# Reshaping a nanobody against an ACT domain-containing protein

The surface this nanobody covers, on an ACT domain-containing protein from Lachnospiraceae, is a patchwork of helix, strand and loop. Nonpolar side chains lie beside a histidine and an aspartate, with more charged groups nearby. All structures and outcomes here are computed, so each verdict reflects a predicted interface and not a measured affinity.

Target sequence: MKLQDVLQKSTYSIEPGSYCVAKVTDSFDCANCFMVSKDDFETTVICKEEMMQESYLEIKKDYHLIGINVACPFYSPGFIAAISGKMALRDIPVLVVSTFSKDYFIIQGKDMDNAVLVLADLGIKRN

Starting nanobody: EVQLVESGGGVVQPGGSLRLSCVASRIDLSIRKTAWYRQTPGNQRDWLATIFSLGLKLYADSVKGRFTVSRDNAKNTVYLQMNSLRPEDTALYYCRDATDDYWGQGTLVTVSS

This is the structural model for those sequences.
């Protein structure tokens, strides 16, 4: 399946609520986080803003998660690049994380309207 | 001196409707993200709906299909239209400007038979 066909058969959804990206200590309870990442120096969480009650070292608020349902999961060369490249042309910073089944674009609230327009221009419909 | 003022709360029977208003002073809601929250005593605030600057809208699953957020730019006002109200919708309702994290004082909605 060609990349354009994959894009046009893919859909997106927007996770309810607002999210934050925060640096936390190792004692932070991650049970309700959307995502946890840890390297040798820090633990980062992505979670709903209301779950962060000042138990963080650094925080960036006002993010939203756009989940992409890929028509051909695991194997779509250029899929993320097509989306992120168009976001960059609109001066939209993105973070990208993936679960087993989905790719998520993490977008600042001020950019959400324009991010949705990028997805529409690529033929990705809202589910 | 920025103010967000909610109004339109009151007492309504189950199945009824209310429209809440959030009027802003000293900030322009047409270029900002505005959200509605509600709170019951002893609980944290629950997010309900968001309207983005160009009109994208999001809703919590608990209110999707019953509540509608909208904005009147000429009046610098964001609305929450609440239909098919249930007793569990009883709460203090707040609007929030997420850009600078301003909150209103809230308007009380009571749904009782």
């Amino acid at each position: 399946m060609k990349l354009q066909d994959v894009l046009q058969k893919s859909t997106y959804s927007i996770e309810p609520g607002s999210y934050c990206v925060a640096k936390v200590t190792d004692s932070f309870d991650c049970a309700n986080c959307f995502m946890v990442s840890k390297d040798d120096f820090e633990t980062t969480v992505i979670c709903k803003e209301e779950m962060m009650q000042e138990s963080y070292l650094e925080i960036k608020k006002d993010y939203h998660l756009i989940g992409i349902n890929v028509a051909c999961p695991f194997y779509s060369p250029g899929f993320i690049a097509a989306i992120s490249g168009k976001m960059a042309l609109r001066d939209i910073p993105v973070l990208v994380v993936s679960t087993f089944s989905k790719d998520y674009f993490i977008i600042q609230g001020k950019d959400m309207d324009n991010a949705v327009l990028v997805l529409a221009d690529l033929g990705i419909k809202r589910n | 001196e920025v103010q967000l003022v909610e109004s339109g709360g009151g007492v309504v029977q189950p199945g009824g409707s209310l429209r809440l208003s959030c009027v802003a002073s000293r900030i322009d809601l047409s270029i900002r993200k505005t959200a509605w929250y509600r709170q019951t005593p002893g609980n944290q605030r629950d997010w309900l709906a968001t309207i983005f600057s160009l009109g994208l809208k999001l809703y919590a699953d608990s209110v999707k299909g019953r509540f509608t957020v909208s904005r009147d730019n000429a009046k610098n006002t964001v609305y929450l239209q609440m239909n098919s109200l249930r007793p569990e919708d009883t709460a203090l309702y707040y609007c929030r400007d997420a850009t600078d994290d301003y909150w209103g004082q809230g308007t009380l909605v009571t749904v009782s038979s």

Numbering runs sequentially along each chain, without an antibody scheme. At the start, the binder's CDR2 loop lies across target Ile14, His64, Gly109, Met112, Asp113 and Val116. Binder Trp47 rests on target Pro16 and Gly17, while binder Lys33 and Arg96 form salt bridges with target Asp62 and Glu49, respectively. Each design makes substitutions in the incumbent, the best binder so far, and is judged against it.

## Design 1: Thr99Gln

True or false: Thr99Gln is expected to cost the nanobody some binding.

Prediction: False; binding is retained. In CDR3, Thr99 has no lasting contact, and the longer glutamine only grazes target Asp62, apparently too lightly to matter. The starting design remains the incumbent.

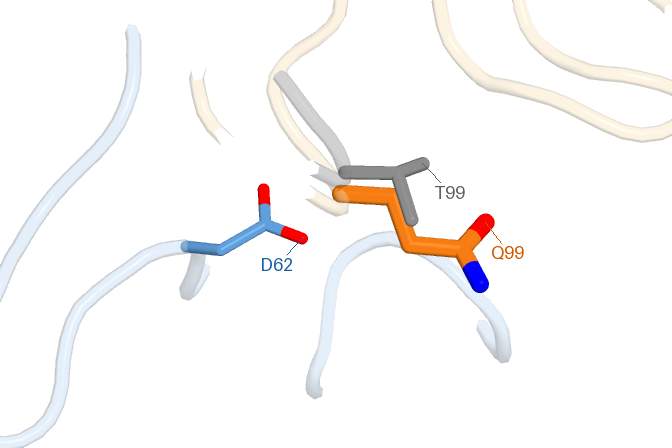
Thr99Gln beside target Asp62, with the old side chain gray, the new one orange and the target residue blue. Throughout, dashed lines are the polar contacts of just the one model drawn; some don't hold up in repeat predictions, and the text doesn't count them.

## Design 2: Leu54Asn, Leu56Arg and Leu58Ser

Quick check on Leu54Asn, Leu56Arg and Leu58Ser together: gain, loss, or wash?

Prediction: A large loss. In the incumbent's CDR2, Leu54 leans on target Asp113, Leu56 on target Ile14, Met112 and Val116, and Leu58 on target Ile14. With all three made polar, the binder cannot be placed reliably. Lost nonpolar contact is a plausible cause, but no single substitution can be blamed. The incumbent stays.

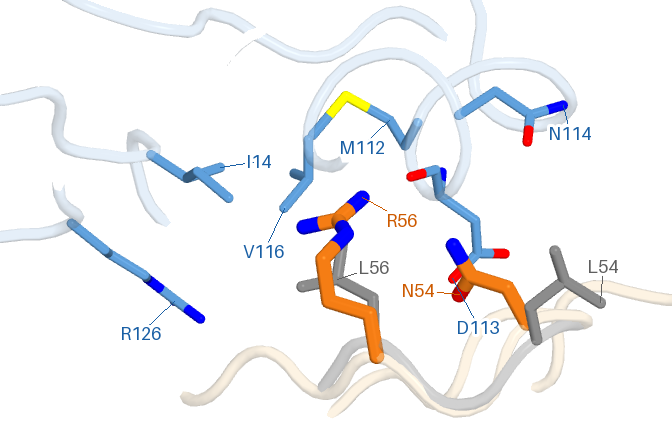
Leu56Arg and Leu54Asn, overlaid on the incumbent's pose near target Ile14, Met112, Asp113 and Val116.

## Design 3: Leu54Gly

Does Leu54Gly make the modelled nanobody a weaker binder?

Prediction: No, a stronger one. Glycine gives up the leucine's side-chain contact with target Asp113 but keeps the backbone hydrogen bond, and binder Gly55 adds its own. Glycine's flexibility probably lets CDR2 turn its backbone amides toward the carboxylate. Leu54Gly is carried forward.

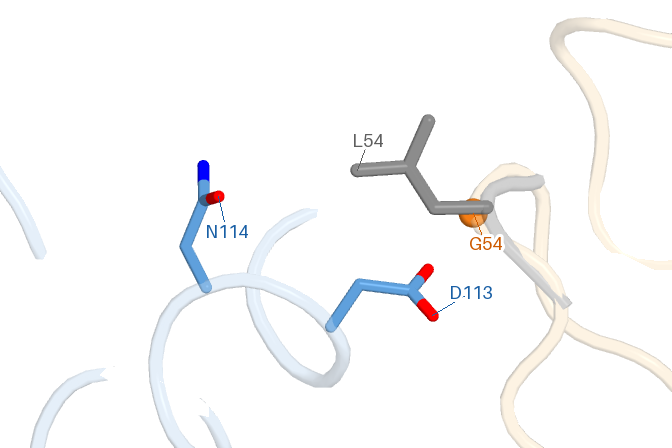
Leu54Gly beside target Asp113 and Asn114.

## Design 4: Lys33Thr, Phe52Tyr and Ala98Gly

Do Lys33Thr, Phe52Tyr and Ala98Gly reduce the binder's computed affinity?

Prediction: No, affinity seems to increase. In CDR1, Lys33Thr trades a salt bridge to target Asp62 and hydrogen bonds to target Ser18 and His64 for faint contacts. In CDR2, Tyr52 keeps the ring against target His64, Gly109 and Met112 and adds a hydrogen bond to that histidine. In CDR3, Gly98 brushes target Asp62, where alanine has no steady partner.

Elsewhere, binder Gln44 hydrogen-bonds to the backbone of target Glu50, binder Asp101 settles against target Lys61 near Glu49, and binder Leu56 leaves target Ile14 and Val116. The credit cannot be divided, and all three substitutions are carried forward.

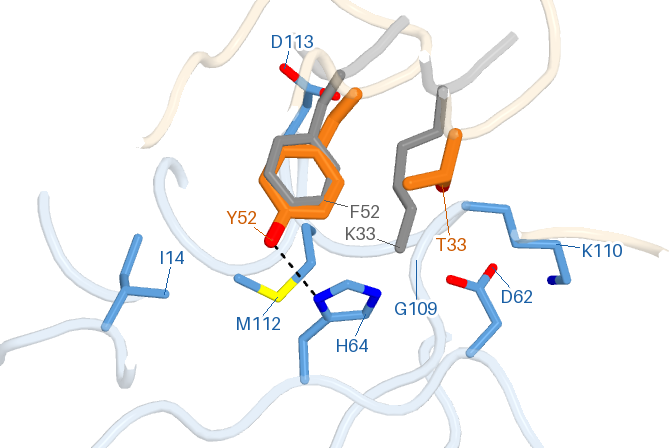
Phe52Tyr and Lys33Thr among target Asp62, His64, Gly109 and Met112.

## Design 5: Gly98Arg

True or false: Gly98Arg is expected to sacrifice some binding.

Prediction: True, and the loss is large. Binder Gly98 only skims target Asp62, and with arginine no dependable binding arrangement emerges. Nearby acidic residues might seem to invite a positive charge, but this part of CDR3 may lack room for a long side chain. Gly98 stays.

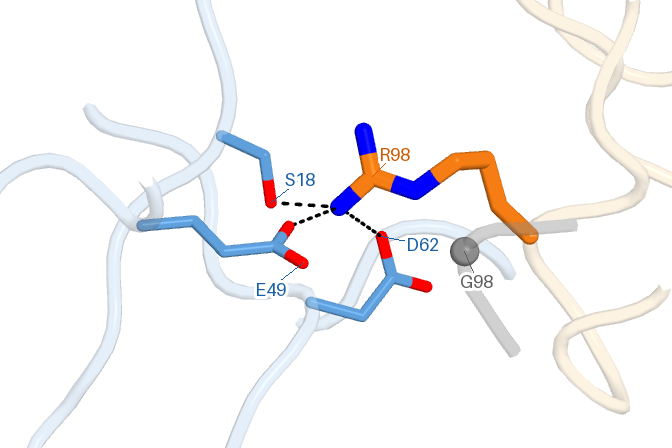
Gly98Arg near target Ser18, Glu49 and Asp62.

## Design 6: Tyr52Thr, Leu58Ala and Asp101Tyr

Take Tyr52Thr, Leu58Ala and Asp101Tyr: gain, loss, or wash?

Prediction: A heavy loss. The binder gives up the ring that hydrogen-bonds to target His64, the leucine against target Ile14, and the aspartate that forms a salt bridge with target Lys61. Its placement becomes uncertain, and any of the three changes could contribute. None is kept.

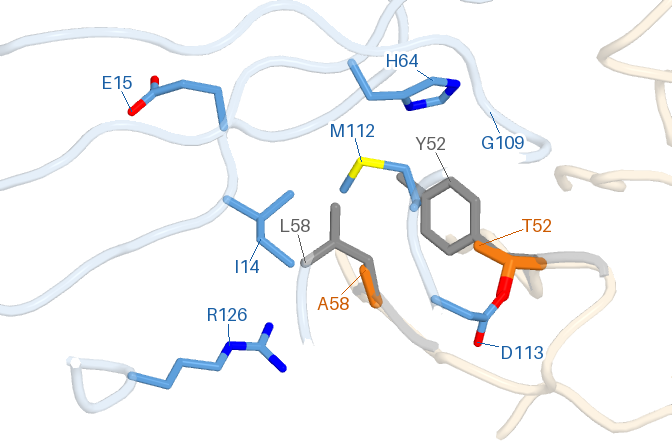
Tyr52Thr and Leu58Ala, overlaid on the incumbent's pose near target Ile14, His64, Gly109 and Met112.

## Design 7: Gly54Tyr, Leu56Arg and Gly98Asp

Are Gly54Tyr, Leu56Arg and Gly98Asp predicted to make a weaker binder?

Prediction: Yes, far weaker. In the incumbent, Gly54 and Leu56 hold target Asp113 through their backbones, Leu56 also covers target Met112, and Gly98 lies near target Asp62. The variant has no trustworthy pose. Added bulk, charge on a nonpolar patch and repulsion between acids are all possible causes. The incumbent stands.

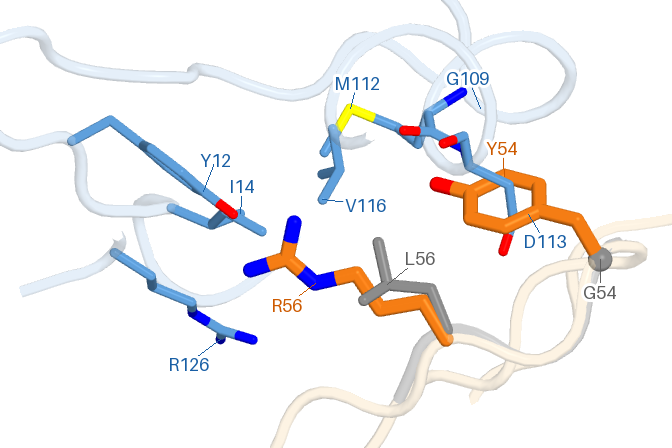
Gly54Tyr and Leu56Arg, overlaid on the incumbent's pose near target Ile14, Met112, Asp113 and Arg126.

## Design 8: Ser30Gly

Does Ser30Gly lower the predicted affinity?

Prediction: No, affinity seems steady. Neither serine nor glycine at this CDR1 position makes lasting contact with the target, so the hydroxyl appears dispensable. With nothing gained, the incumbent keeps Ser30.

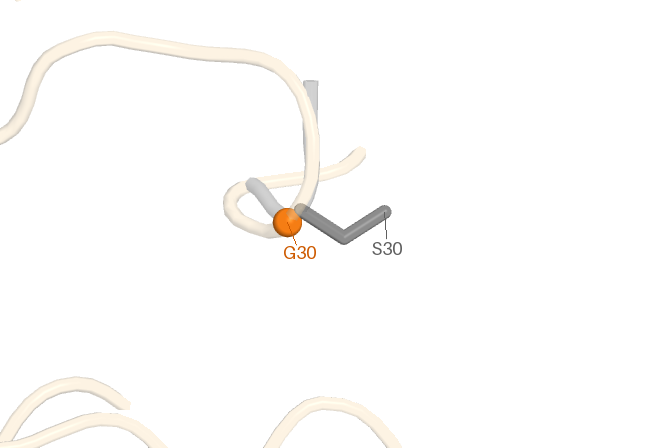
Ser30Gly, with no target residue close enough to be drawn.

## Design 9: Gly54Asp

True or false: Gly54Asp would cost the modelled binder some of its hold.

Prediction: True, much of its binding is lost. Binder Gly54 offers a backbone hydrogen bond to target Asp113, whereas the aspartate variant cannot be positioned with confidence. The two carboxylates would probably repel, and the loop may also miss glycine's flexibility. Gly54 stays.

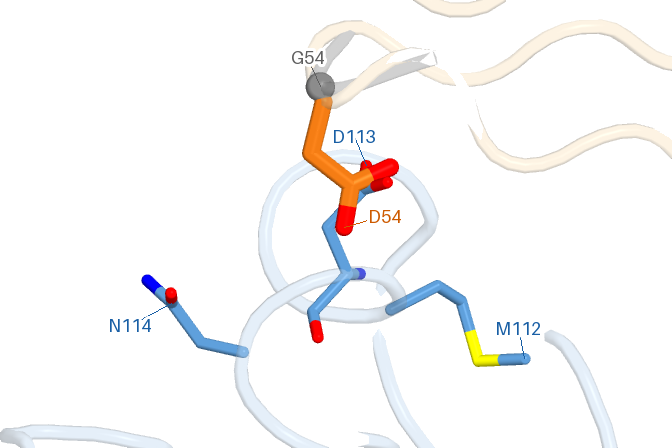
Gly54Asp, overlaid on the incumbent's pose near target Met112, Asp113 and Asn114.

## Design 10: Asp101Thr

Quick check on Asp101Thr: gain, loss, or wash?

Prediction: Loss. In CDR3, Asp101 pairs with target Lys61 but sits near the like charge of target Glu49. Threonine hydrogen-bonds to that glutamate and loses the lysine, while binder Gln44 lets go of target Glu50. The forfeited contacts seem worth more than the relief from repulsion. Asp101 stays.

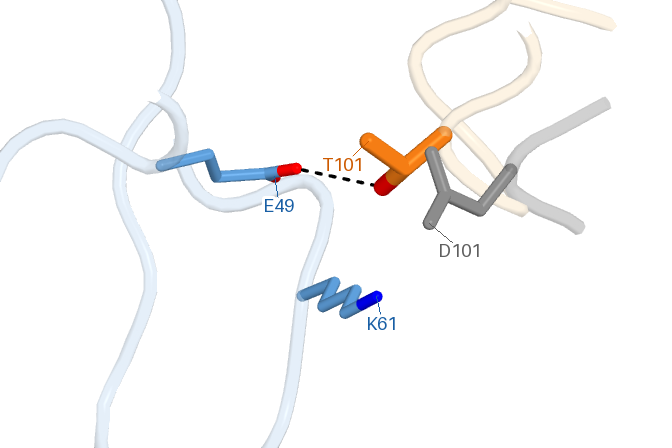
Asp101Thr with target Glu49 and Lys61.

## Design 11: Ser53Asp, Lys57Ser and Thr99Ala

Are Ser53Asp, Lys57Ser and Thr99Ala expected to weaken the binder?

Prediction: Yes, it is weaker. In CDR2, Ser53 lightly meets target Lys110 and Asp113, and aspartate brings a like charge beside the latter. Ser57 loses a faint contact with target Arg126, while Ala99 grazes target Asp62 as threonine does.

Binder Thr33 gains a hydrogen bond to the backbone of target Gly109, but binder Gly55 loses its bond to target Asp113, and binder Leu56 leaves target Met112. Repulsion may be displacing CDR2, though this design does not isolate it. The incumbent stays.

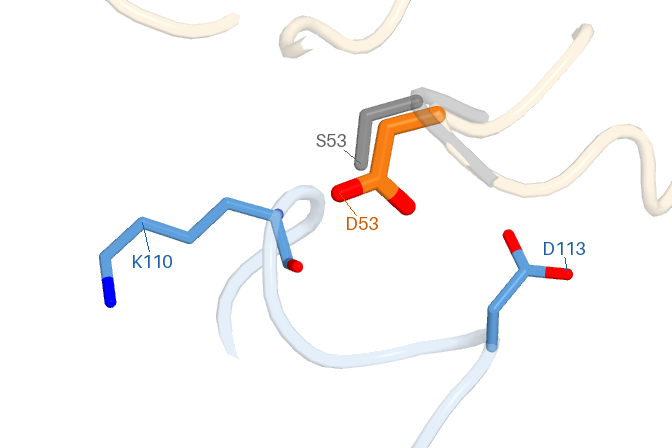
Ser53Asp beside target Lys110 and Asp113.

## Design 12: Thr33Ile

Does Thr33Ile reduce the computed affinity?

Prediction: Yes, affinity seems to fall sharply. Binder Thr33 sits lightly among target Asp62, His64, Gly109 and Lys110. Isoleucine presses on target Gly109, which binder Tyr52 no longer does. Binder Leu56 also loses target Met112, and binder Gln44 its bond to target Glu50. The bulkier branched side chain may nudge its neighbours out of place. Thr33 stays.

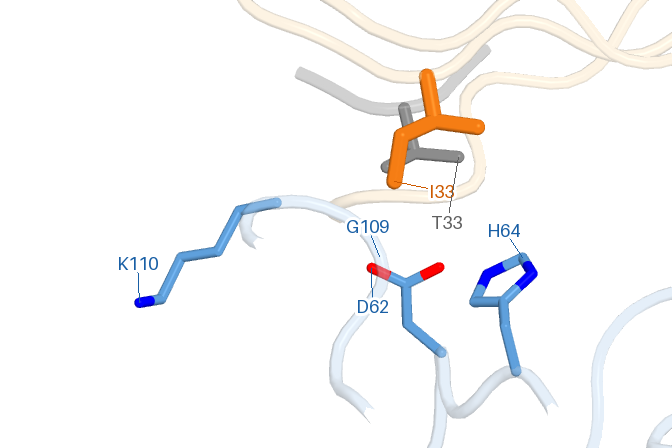
Thr33Ile among target Asp62, His64, Gly109 and Lys110.

## Design 13: Ser53Thr

True or false: Ser53Thr is predicted to cost some binding.

Prediction: False; binding is about the same. Where serine makes only glancing contacts, binder Thr53 hydrogen-bonds to the backbone of target Lys110 and, through its own backbone, to target Asp113. The contacts do not explain why these bonds bring no gain. The incumbent keeps Ser53.

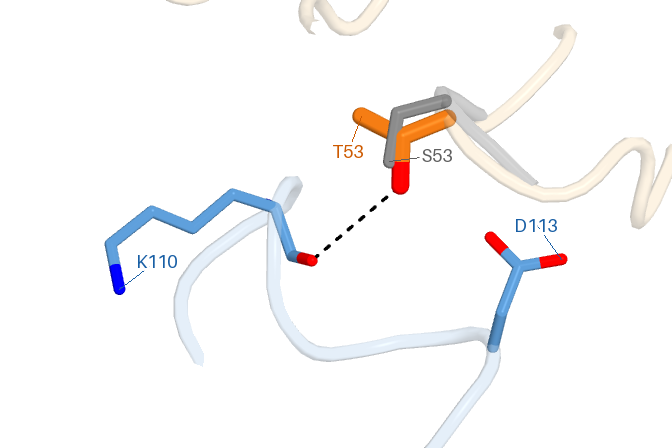
Ser53Thr beside target Lys110 and Asp113.

## Design 14: Gly54Pro, Leu56Ile and Thr99Tyr

What about Gly54Pro, Leu56Ile and Thr99Tyr: gain, loss, or wash?

Prediction: A large loss. The incumbent's Gly54 and Leu56 bond to target Asp113 through their backbones, and its Thr99 brushes target Asp62. The variant finds no reliable placement. Proline has no amide hydrogen to donate, which makes it a natural suspect, but the other substitutions may share the blame. None is kept.

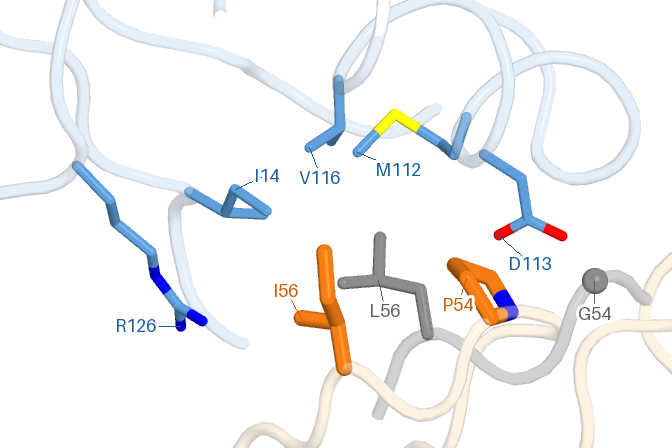
Leu56Ile and Gly54Pro near target Ile14, Met112, Asp113 and Val116.

## Design 15: Leu58Ser

Does Leu58Ser make the modelled nanobody a weaker binder?

Prediction: No, a stronger one. Binder Leu58 rests against target Ile14, whereas serine only brushes target Ile14 and Arg126. Binder Leu56 now regains target Ile14 and Val116 and lies against target Asp113, although binder Gln44 loses its bond to target Glu50. A smaller neighbour plausibly lets Leu56 settle in, which also suggests that Leu58Ser alone is not the trouble in Design 2. It is carried forward.

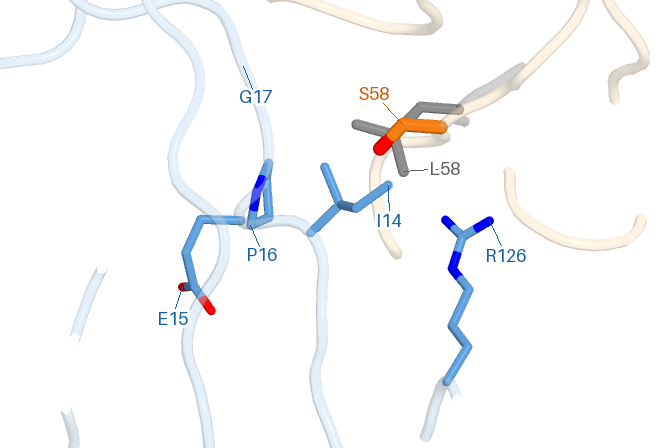
Leu58Ser near target Ile14, Pro16 and Arg126.

## Design 16: Gly98Phe

Does Gly98Phe reduce the expected affinity?

Prediction: Yes, affinity seems to decrease. In place of glycine's slight contact with target Asp62, the ring lies against target Gly17, Ser18 and His64, and binder Tyr37 gains contact and a hydrogen bond with target Glu50. These additions do not explain the loss, though, as with arginine, bulk here may strain CDR3. Gly98 stays.

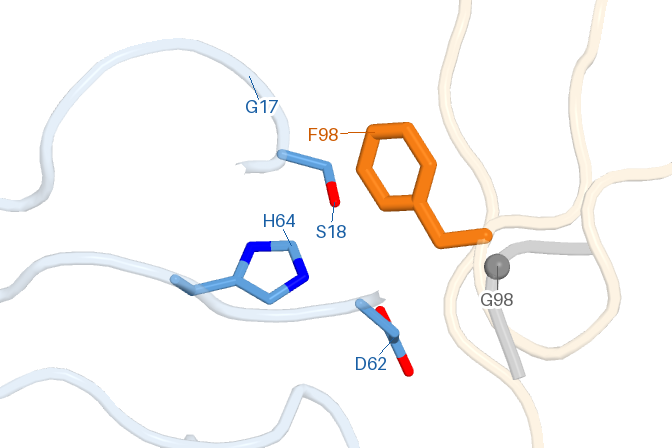
Gly98Phe among target Gly17, Ser18, Asp62 and His64.

## Design 17: Leu56Phe

True or false: Leu56Phe is expected to give up some binding.

Prediction: True, some binding is lost. Binder Phe56 keeps target Ile14 and Val116 and the backbone bond to target Asp113, but its ring meets target Arg126 instead of nestling against Met112 and Asp113. Leucine's shape appears to suit this patch better than a flat ring. Leu56 stays.

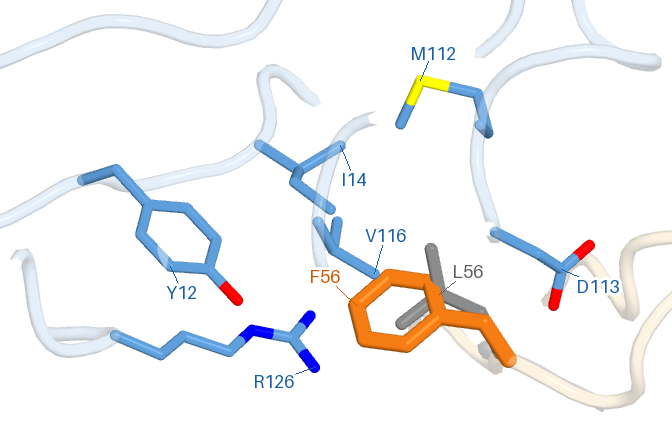
Leu56Phe among target Ile14, Met112, Asp113, Val116 and Arg126.

## Design 18: Tyr52Ile

Quick check on Tyr52Ile: gain, loss, or wash?

Prediction: A large loss. Binder Tyr52 spans target His64, Gly109 and Met112 and hydrogen-bonds to the histidine. With isoleucine, no convincing complex emerges, presumably because a short branched chain supplies neither the ring's broad face nor its hydroxyl. Tyr52 stays.

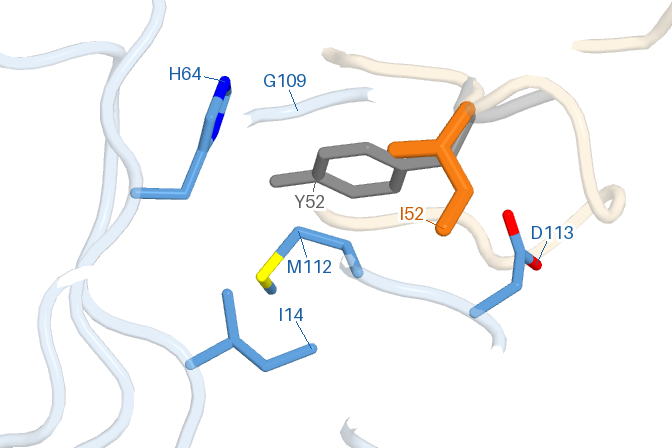
Tyr52Ile, overlaid on the incumbent's pose near target His64, Gly109 and Met112.

## What this target wants from a binder

The best overall is Design 15, carrying Lys33Thr, Phe52Tyr, Leu54Gly, Leu58Ser and Ala98Gly. Its interface is confidently modelled and predicted to be far better than the starting one.

Final sequence: EVQLVESGGGVVQPGGSLRLSCVASRIDLSIRTTAWYRQTPGNQRDWLATIYSGGLKSYADSVKGRFTVSRDNAKNTVYLQMNSLRPEDTALYYCRDGTDDYWGQGTLVTVSS

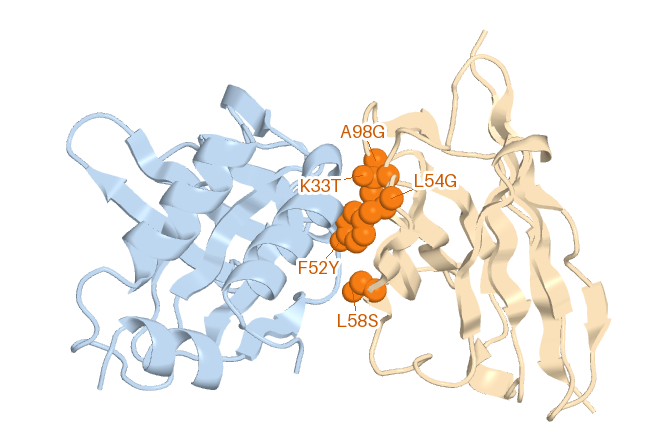
The final complex, with the target pale blue, the binder pale orange and the side chains that differ from the start as orange spheres.

The predictions favor a CDR2 whose backbone, from Ser53 through Leu56, hydrogen-bonds to target Asp113, with the Lys57 backbone engaging target Arg126. That loop does best with an aromatic Tyr52 against target His64, a flexible Gly54, and Leu56 on the nonpolar patch of target Ile14, Met112 and Val116. Binder position 58 prefers serine to leucine, and position 53 accepts serine or threonine.

Outside CDR2, the favored binder keeps Trp47 on target Pro16 and Gly17, a basic Arg96 opposite target Glu49, and an acidic Asp101 opposite target Lys61.

The predictions disfavor acidic side chains near target Asp113 and, in the binder, bulk at 98, isoleucine at 33, phenylalanine at 56 and loss of the ring at 52. Extra contacts alone do not guarantee a gain: on this surface, the modelled binder often does better when a small residue leaves its neighbours room to fit.